The target is 40S ribosomal protein S25 from Lotharella, possibly a single domain of it.

Target sequence: MVSKKSTRKITNLNTTFSKKISNLSPMIKNDILKEIKLKKVFTSLSISCLLNIKHSIILHIIEKLMFEKHLILIQYSTKEKFYILINPDII

Starting nanobody (VHH), numbered sequentially rather than by an antibody scheme: QVQLVESGGGLVQPGGSLRLSCAASRSISSNDVMGWYRQAPGKERESVASHNGNGNINYADSVKGRFTISRDNAKNTVYLQMNSLKPEDTAVYYCTTFSPRRLTVSWGQGTQVTVSS

This is the structural model for those sequences.
Amino acid sequence: MVSKKSTRKITNLNTTFSKKISNLSPMIKNDILKEIKLKKVFTSLSISCLLNIKHSIILHIIEKLMFEKHLILIQYSTKEKFYILINPDII
Amino acid sequence: QVQLVESGGGLVQPGGSLRLSCAASRSISSNDVMGWYRQAPGKERESVASHNGNGNINYADSVKGRFTISRDNAKNTVYLQMNSLKPEDTAVYYCTTFSPRRLTVSWGQGTQVTVSS
């Protein structure tokens, strides 16, 4: 059953965080995309730990890739999400 | 990497039934996810049904009550029973396995299902 109270309040902190991600170094963004392209199957935490990059930044990039249909999600359990790269044209 | 072979696709009238089978080339861990995805022309691949290694079964909302996934670990085979088929079910159906331990995914070649009057 889907929870009805999953709506998150948008705050100034979320706006500031989005701005930080928008200003993310092209080099760091490119490193994340290269690692995703190499692994093809991964968890958000595995990329974060491997590159020593804040987990929230990895999640944002994953969200964009999911919206653009480059990834599919396998929800293995309530806590375990696995992503599969199906369209490698992610620049 | 495991090889997957789908079978059982074909042409069927609306309201009809088909049973898809997918045999793996080697033993599949009981912890692995086995599932079915489909892709209609001009559309993105989408999840249809999955049988997770922890025993959970998931269905897309559009197929709930009509499709049934089952799994025979002794035969390394997953099945998709498709009943009350509709034209919108027309797609190439892909079998997949996912190993959470190895972080590996395998796809079959796909089998065409066409539902047309």

Every structure and binding effect here is a prediction from computer-modelled interfaces, and none has been measured.

Q: What does R101Q do to the binder's predicted affinity for the target?

A: Nothing meaningful, so the starting design remains the incumbent, the best design so far. The binder's Arg101 lies in the CDR3 loop but makes no lasting contact with the target, and neither does glutamine. The positive charge appears to contribute little here.

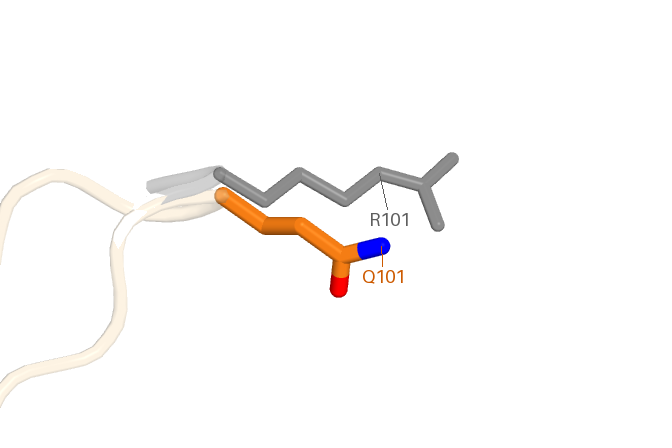
Close-up of R101Q, with the old side chain gray and the new one orange; target residues, blue in these close-ups, are too distant to be drawn here. In every panel, a dashed line is a polar contact in that particular model; the description keeps to bonds found in a majority of the models.

Q: Is the L103I variant predicted to be a poorer binder than the incumbent?

A: Yes, a poorer binder, and the mutation is dropped. Leu103, also in the binder's CDR3, rests against the target's Phe82, an aromatic residue on a strand. With isoleucine, the model finds no reliable binding arrangement. Isoleucine is just as hydrophobic but branches next to the backbone, so shape may be the problem.

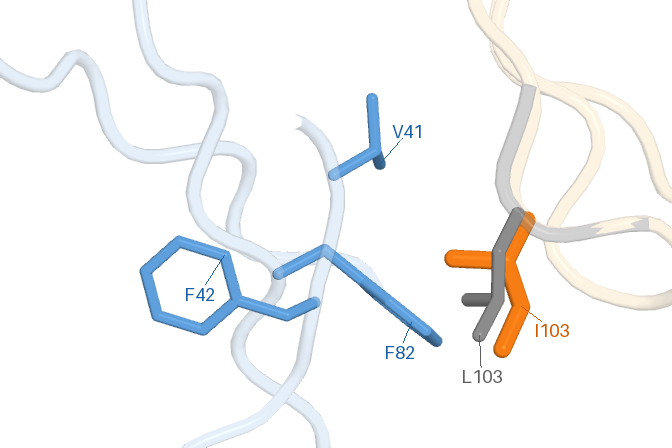
Close-up of L103I with target residues Val41, Phe42 and Phe82.

Q: Does L103F compromise binding in the model?

A: No, predicted binding is about the same, and the incumbent stays. Phenylalanine keeps leucine's contact with the target's Phe82 and also reaches a target loop at Val41, Phe42 and Thr43. There is evidently room for a ring, though the wider contact brings no clear gain.

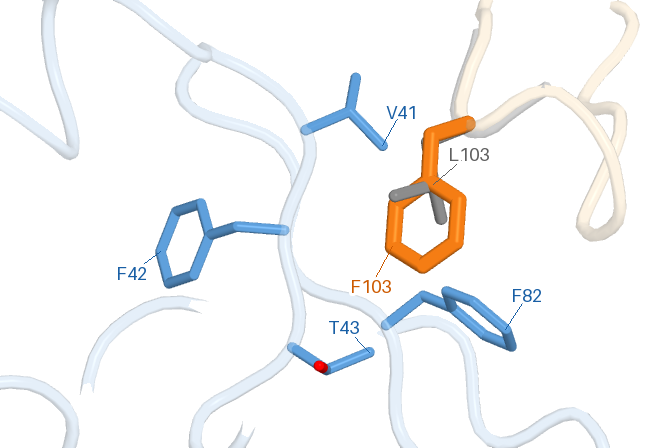
Close-up of L103F with target residues Val41, Phe42, Thr43 and Phe82.

Q: What is the expected affinity change for the F98Y variant?

A: A decrease, so Phe98 stays. This CDR3 residue of the binder sits against the target's Val41, Ile74 and Phe82, all hydrophobic. The tyrosine variant has no dependable placement on the target. Its added hydroxyl may be unwelcome among side chains that cannot offer it a hydrogen bond.

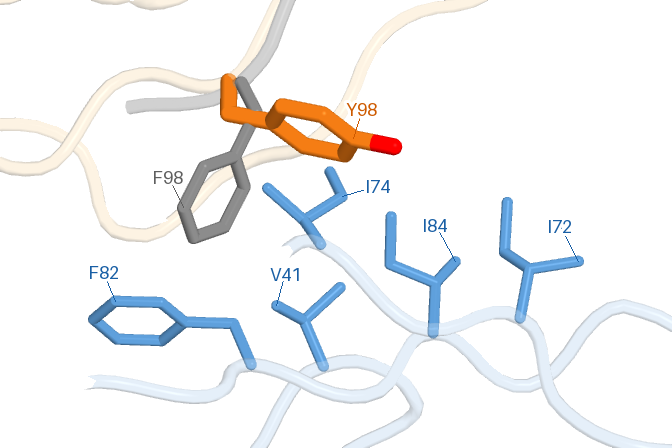
Close-up of F98Y, with the variant laid onto the earlier design's pose, showing target residues Val41, Ile72, Ile74, Phe82 and Ile84.

Q: How does L103N affect predicted affinity?

A: It lowers it, and the mutation is discarded. Where the binder's leucine meets the target's Phe82, asparagine leaves the docking uncertain. The two side chains are similar in size and branching, which suggests that a polar amide is a poor partner for this greasy surface.

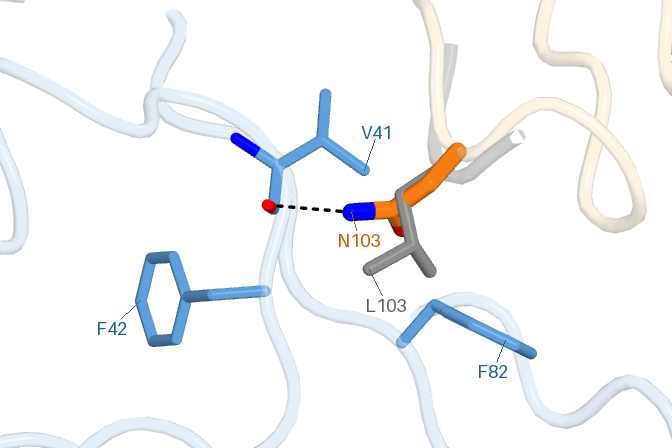
Close-up of L103N with target residues Val41, Phe42 and Phe82.

Q: Is the F98I variant expected to bind more poorly than the incumbent?

A: Yes, more poorly, and the incumbent stands. No trustworthy complex emerges to show whether isoleucine can take over the ring's contacts with the target's Val41, Ile74 and Phe82. Hydrophobicity alone seems insufficient at binder position 98; isoleucine's reach or its branch beside the backbone may not suit the site.

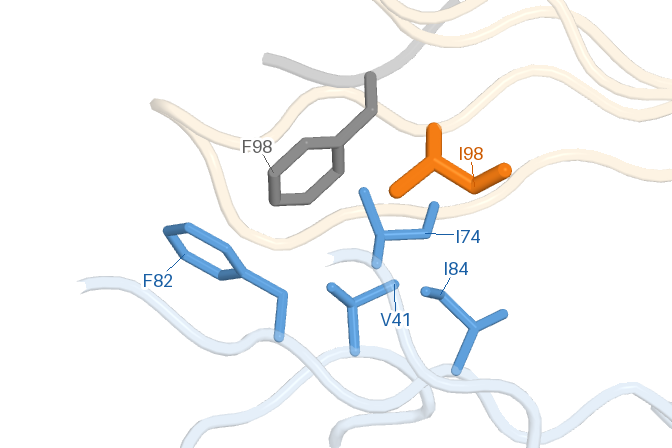
Close-up of F98I with target residues Val41, Ile74, Phe82 and Ile84.

Q: Is N31H predicted to compromise binding?

A: No, binding is essentially intact in the model, and without a gain Asn31 is retained. This residue in the binder's CDR1 makes a backbone hydrogen bond to the target's Tyr76, and histidine does the same. A bond through the backbone can survive a side-chain swap, which probably explains the tolerance.

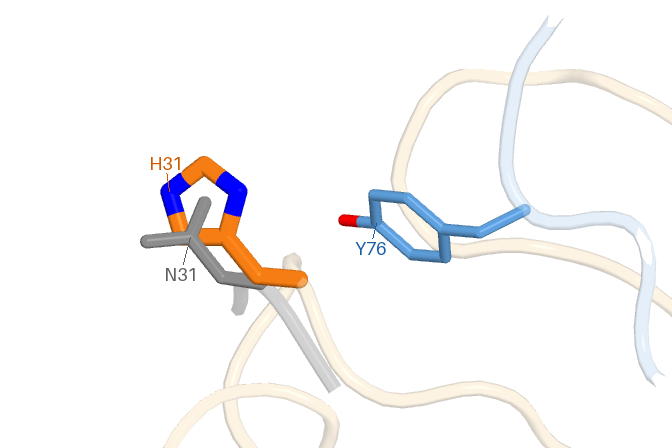
Close-up of N31H with target residue Tyr76.

Q: What affinity change is expected from P100L?

A: A decrease, so proline is kept. Pro100 in the binder's CDR3 lies against the rings of the target's Tyr76 and Phe82, whereas the leucine variant cannot be positioned with confidence. Proline both stacks well on aromatic faces and restricts the backbone, and losing either property could matter.

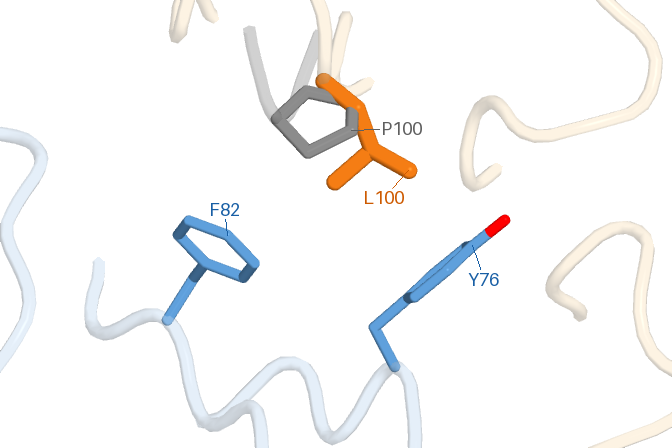
Close-up of P100L with target residues Tyr76 and Phe82.

Q: What does P100V do to computed affinity?

A: It lowers it, leaving the incumbent in place. Valine is closer to proline in size, yet the binder's fit against the target's Tyr76 and Phe82 again gives way to an uncertain arrangement. This points toward proline's ring shape or stiffness, rather than simply its small size.

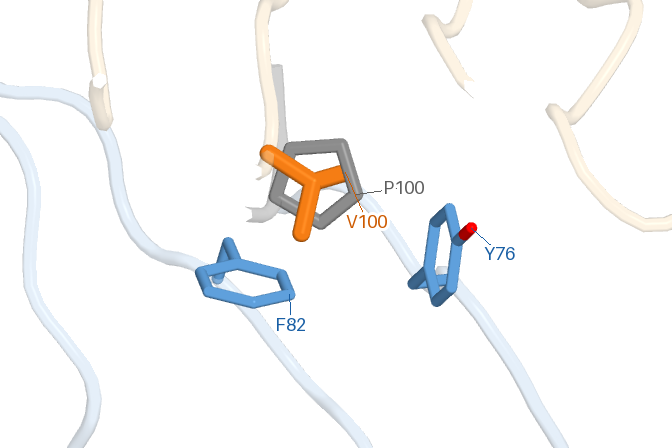
Close-up of P100V with target residues Tyr76 and Phe82.

Q: Does the model make the L103M variant a poorer binder than the incumbent?

A: No, a better one, and it becomes the new incumbent. The binder's Met103 keeps leucine's contact with the target's Phe82 and adds Val41 and Phe42. Its long, unbranched, flexible side chain can plausibly bridge the target's strand and loop. Phenylalanine reached these residues too without a clear gain, so how well a side chain fits may count for more than how much it touches.

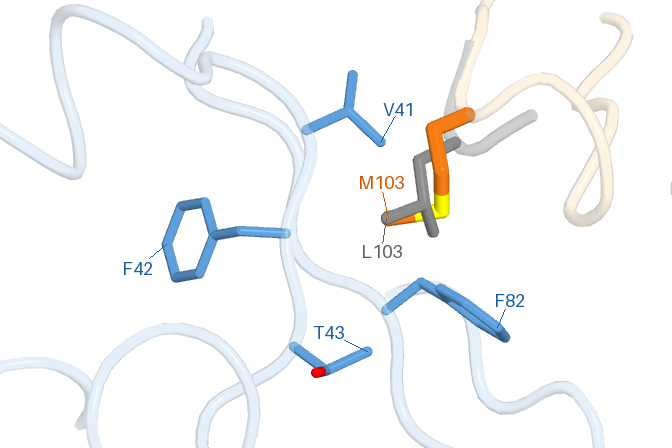
Close-up of L103M with target residues Val41, Phe42, Thr43 and Phe82.

Q: Does V105F compromise predicted binding?

A: It doesn't; it is predicted to strengthen it, and Phe105 joins Met103 in the incumbent. Before the mutation, Val105 in the binder's CDR3 touches only the target's Ile84. Phenylalanine spreads across Ile72, Ile74 and Ile84, all on target strands. The broad ring likely shields hydrophobic surface that valine is too short to cover.

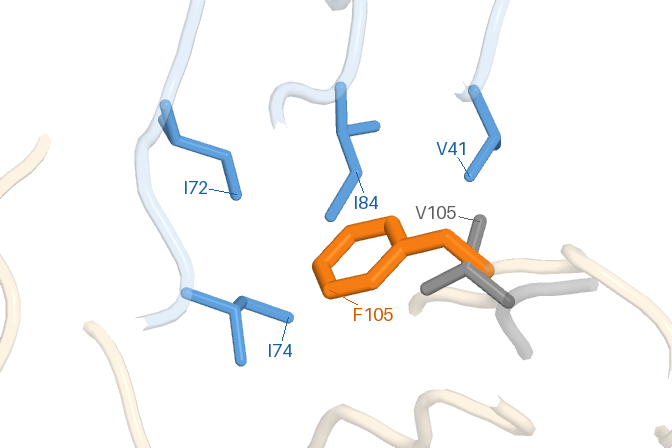
Close-up of V105F with target residues Val41, Ile72, Ile74 and Ile84.

Q: What is the expected affinity change for the M103A variant?

A: A large decrease, so Met103 stays. Alanine still touches the target's Val41 but loses Phe42 and Phe82. The binder's Phe98 picks up the target's Ile84, which does not make up the loss. The result supports the idea that position 103 needs enough nonpolar length to reach those aromatic rings.

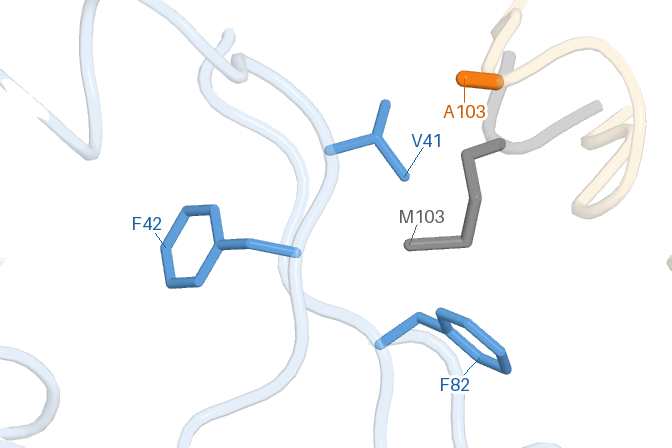
Close-up of M103A with target residues Val41, Phe42 and Phe82.

Q: With Met103 and Phe105 in place, what does F98I do to predicted affinity?

A: It lowers it sharply, and the mutation is set aside. The binder's Phe98 contacts the target's Val41, Ile74 and Phe82, while the isoleucine variant once more lacks a credible bound arrangement. Changing the neighbours has not made room for what seems an ill-fitting shape.

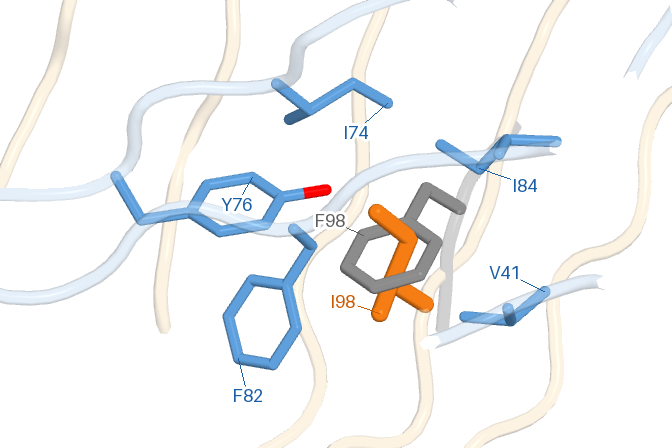
Close-up of F98I with target residues Val41, Ile74, Tyr76, Phe82 and Ile84.

Q: In this same background, is the P100V variant predicted to be a poorer binder than the incumbent?

A: Yes, a poorer binder, so Pro100 remains. This time valine visibly keeps proline's contacts with the target's Tyr76 and Phe82. The differences lie elsewhere: the binder's Met103 loses the target's Phe42, and its Phe98 gains the target's Ile84. Proline may therefore help hold CDR3 in a shape that positions its neighbours.

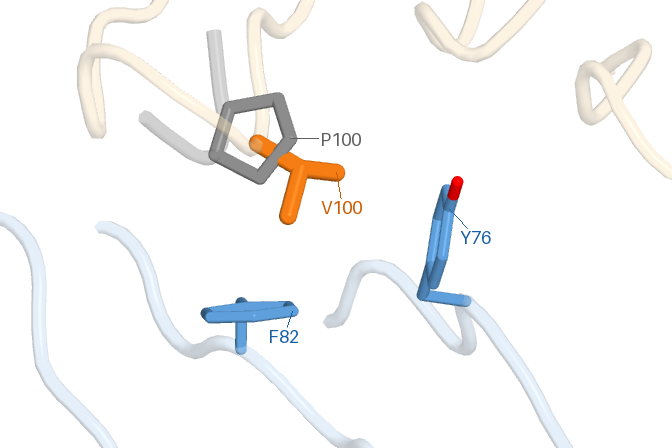
Close-up of P100V with target residues Tyr76 and Phe82.

Q: Does F98L compromise binding in the model?

A: No, predicted binding strengthens, and the incumbent now carries Leu98, Met103 and Phe105. The binder's leucine keeps the target's Ile74 and Phe82 but gives up Val41, so the contacts alone do not explain the gain. Like phenylalanine and unlike isoleucine, leucine branches away from the backbone, and it lacks tyrosine's hydroxyl. Its smaller size might also sit more easily beside Phe105, although it is tested only in this background.

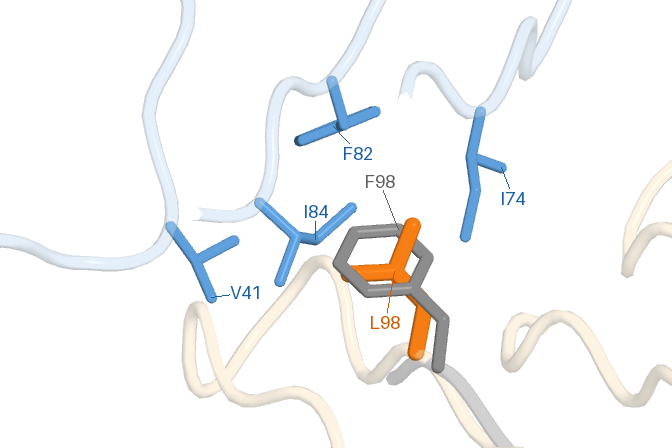
Close-up of F98L with target residues Val41, Ile74, Phe82 and Ile84.

Q: What affinity change is expected for the N56L variant?

A: None to speak of, and Asn56 is kept. Neither asparagine nor leucine at this position in the binder's CDR2 holds a persistent contact with the target. A hydrophobic side chain presumably gains little with nothing to rest against.

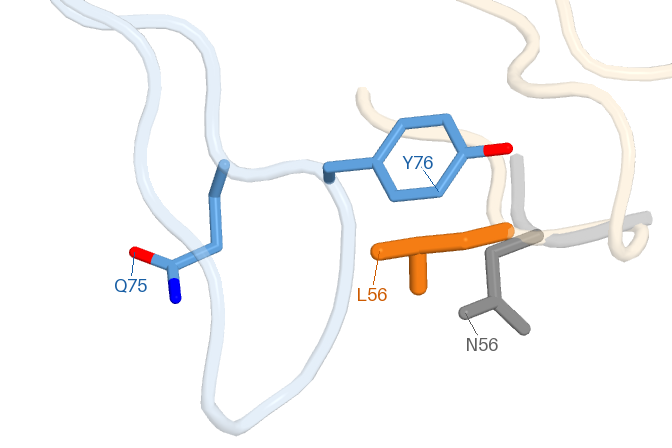
Close-up of N56L with target residues Gln75 and Tyr76.

The best design overall combines L103M, V105F and F98L. It is predicted to bind far better than the starting nanobody, with moderate confidence in the modelled interface.

Final sequence: QVQLVESGGGLVQPGGSLRLSCAASRSISSNDVMGWYRQAPGKERESVASHNGNGNINYADSVKGRFTISRDNAKNTVYLQMNSLKPEDTAVYYCTTLSPRRMTFSWGQGTQVTVSS

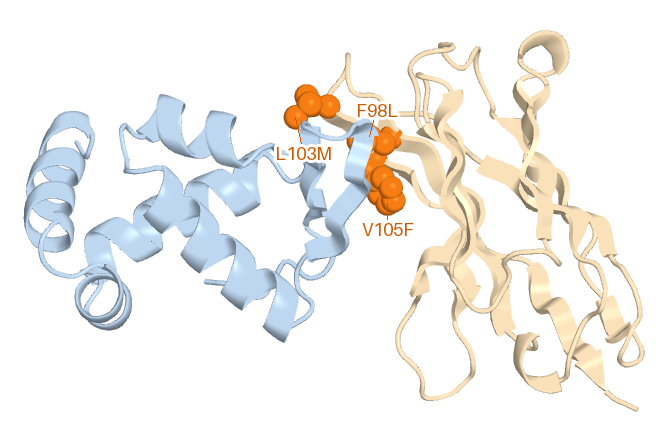
The whole final complex, with the target pale blue, the binder pale orange and the side chains that differ from the start as orange spheres.

For this target, the predictions favor a binder whose CDR3 covers the hydrophobic surface formed by the target's Ile72, Ile74, Phe82 and Ile84 and the loop residues Val41 and Phe42. Binder position 103 does best with a long, flexible, nonpolar methionine, and position 105 with a phenylalanine spanning the isoleucines. Alongside those, position 98 prefers leucine. Position 100 favors proline against the target's Tyr76 and Phe82.

Around this core, the final model places the binder's Tyr37 and Trp107 on the target's Ile72, Glu44 against Lys69, and Val33 against Ile74 and Tyr76. The binder's Asn52 hydrogen-bonds to the target backbone at Gln75 and Tyr76, and Asn54 at Tyr76. These binder positions are never mutated, so their preferences are unknown.

The predictions argue against isoleucine at binder positions 98 and 103, polar groups there such as Tyr98 or Asn103, shortening 103 to alanine, and replacing Pro100 with leucine or valine. The swaps tried at 31, which bonds through its backbone, and at 56 and 101, which lack lasting target contacts, make little predicted difference.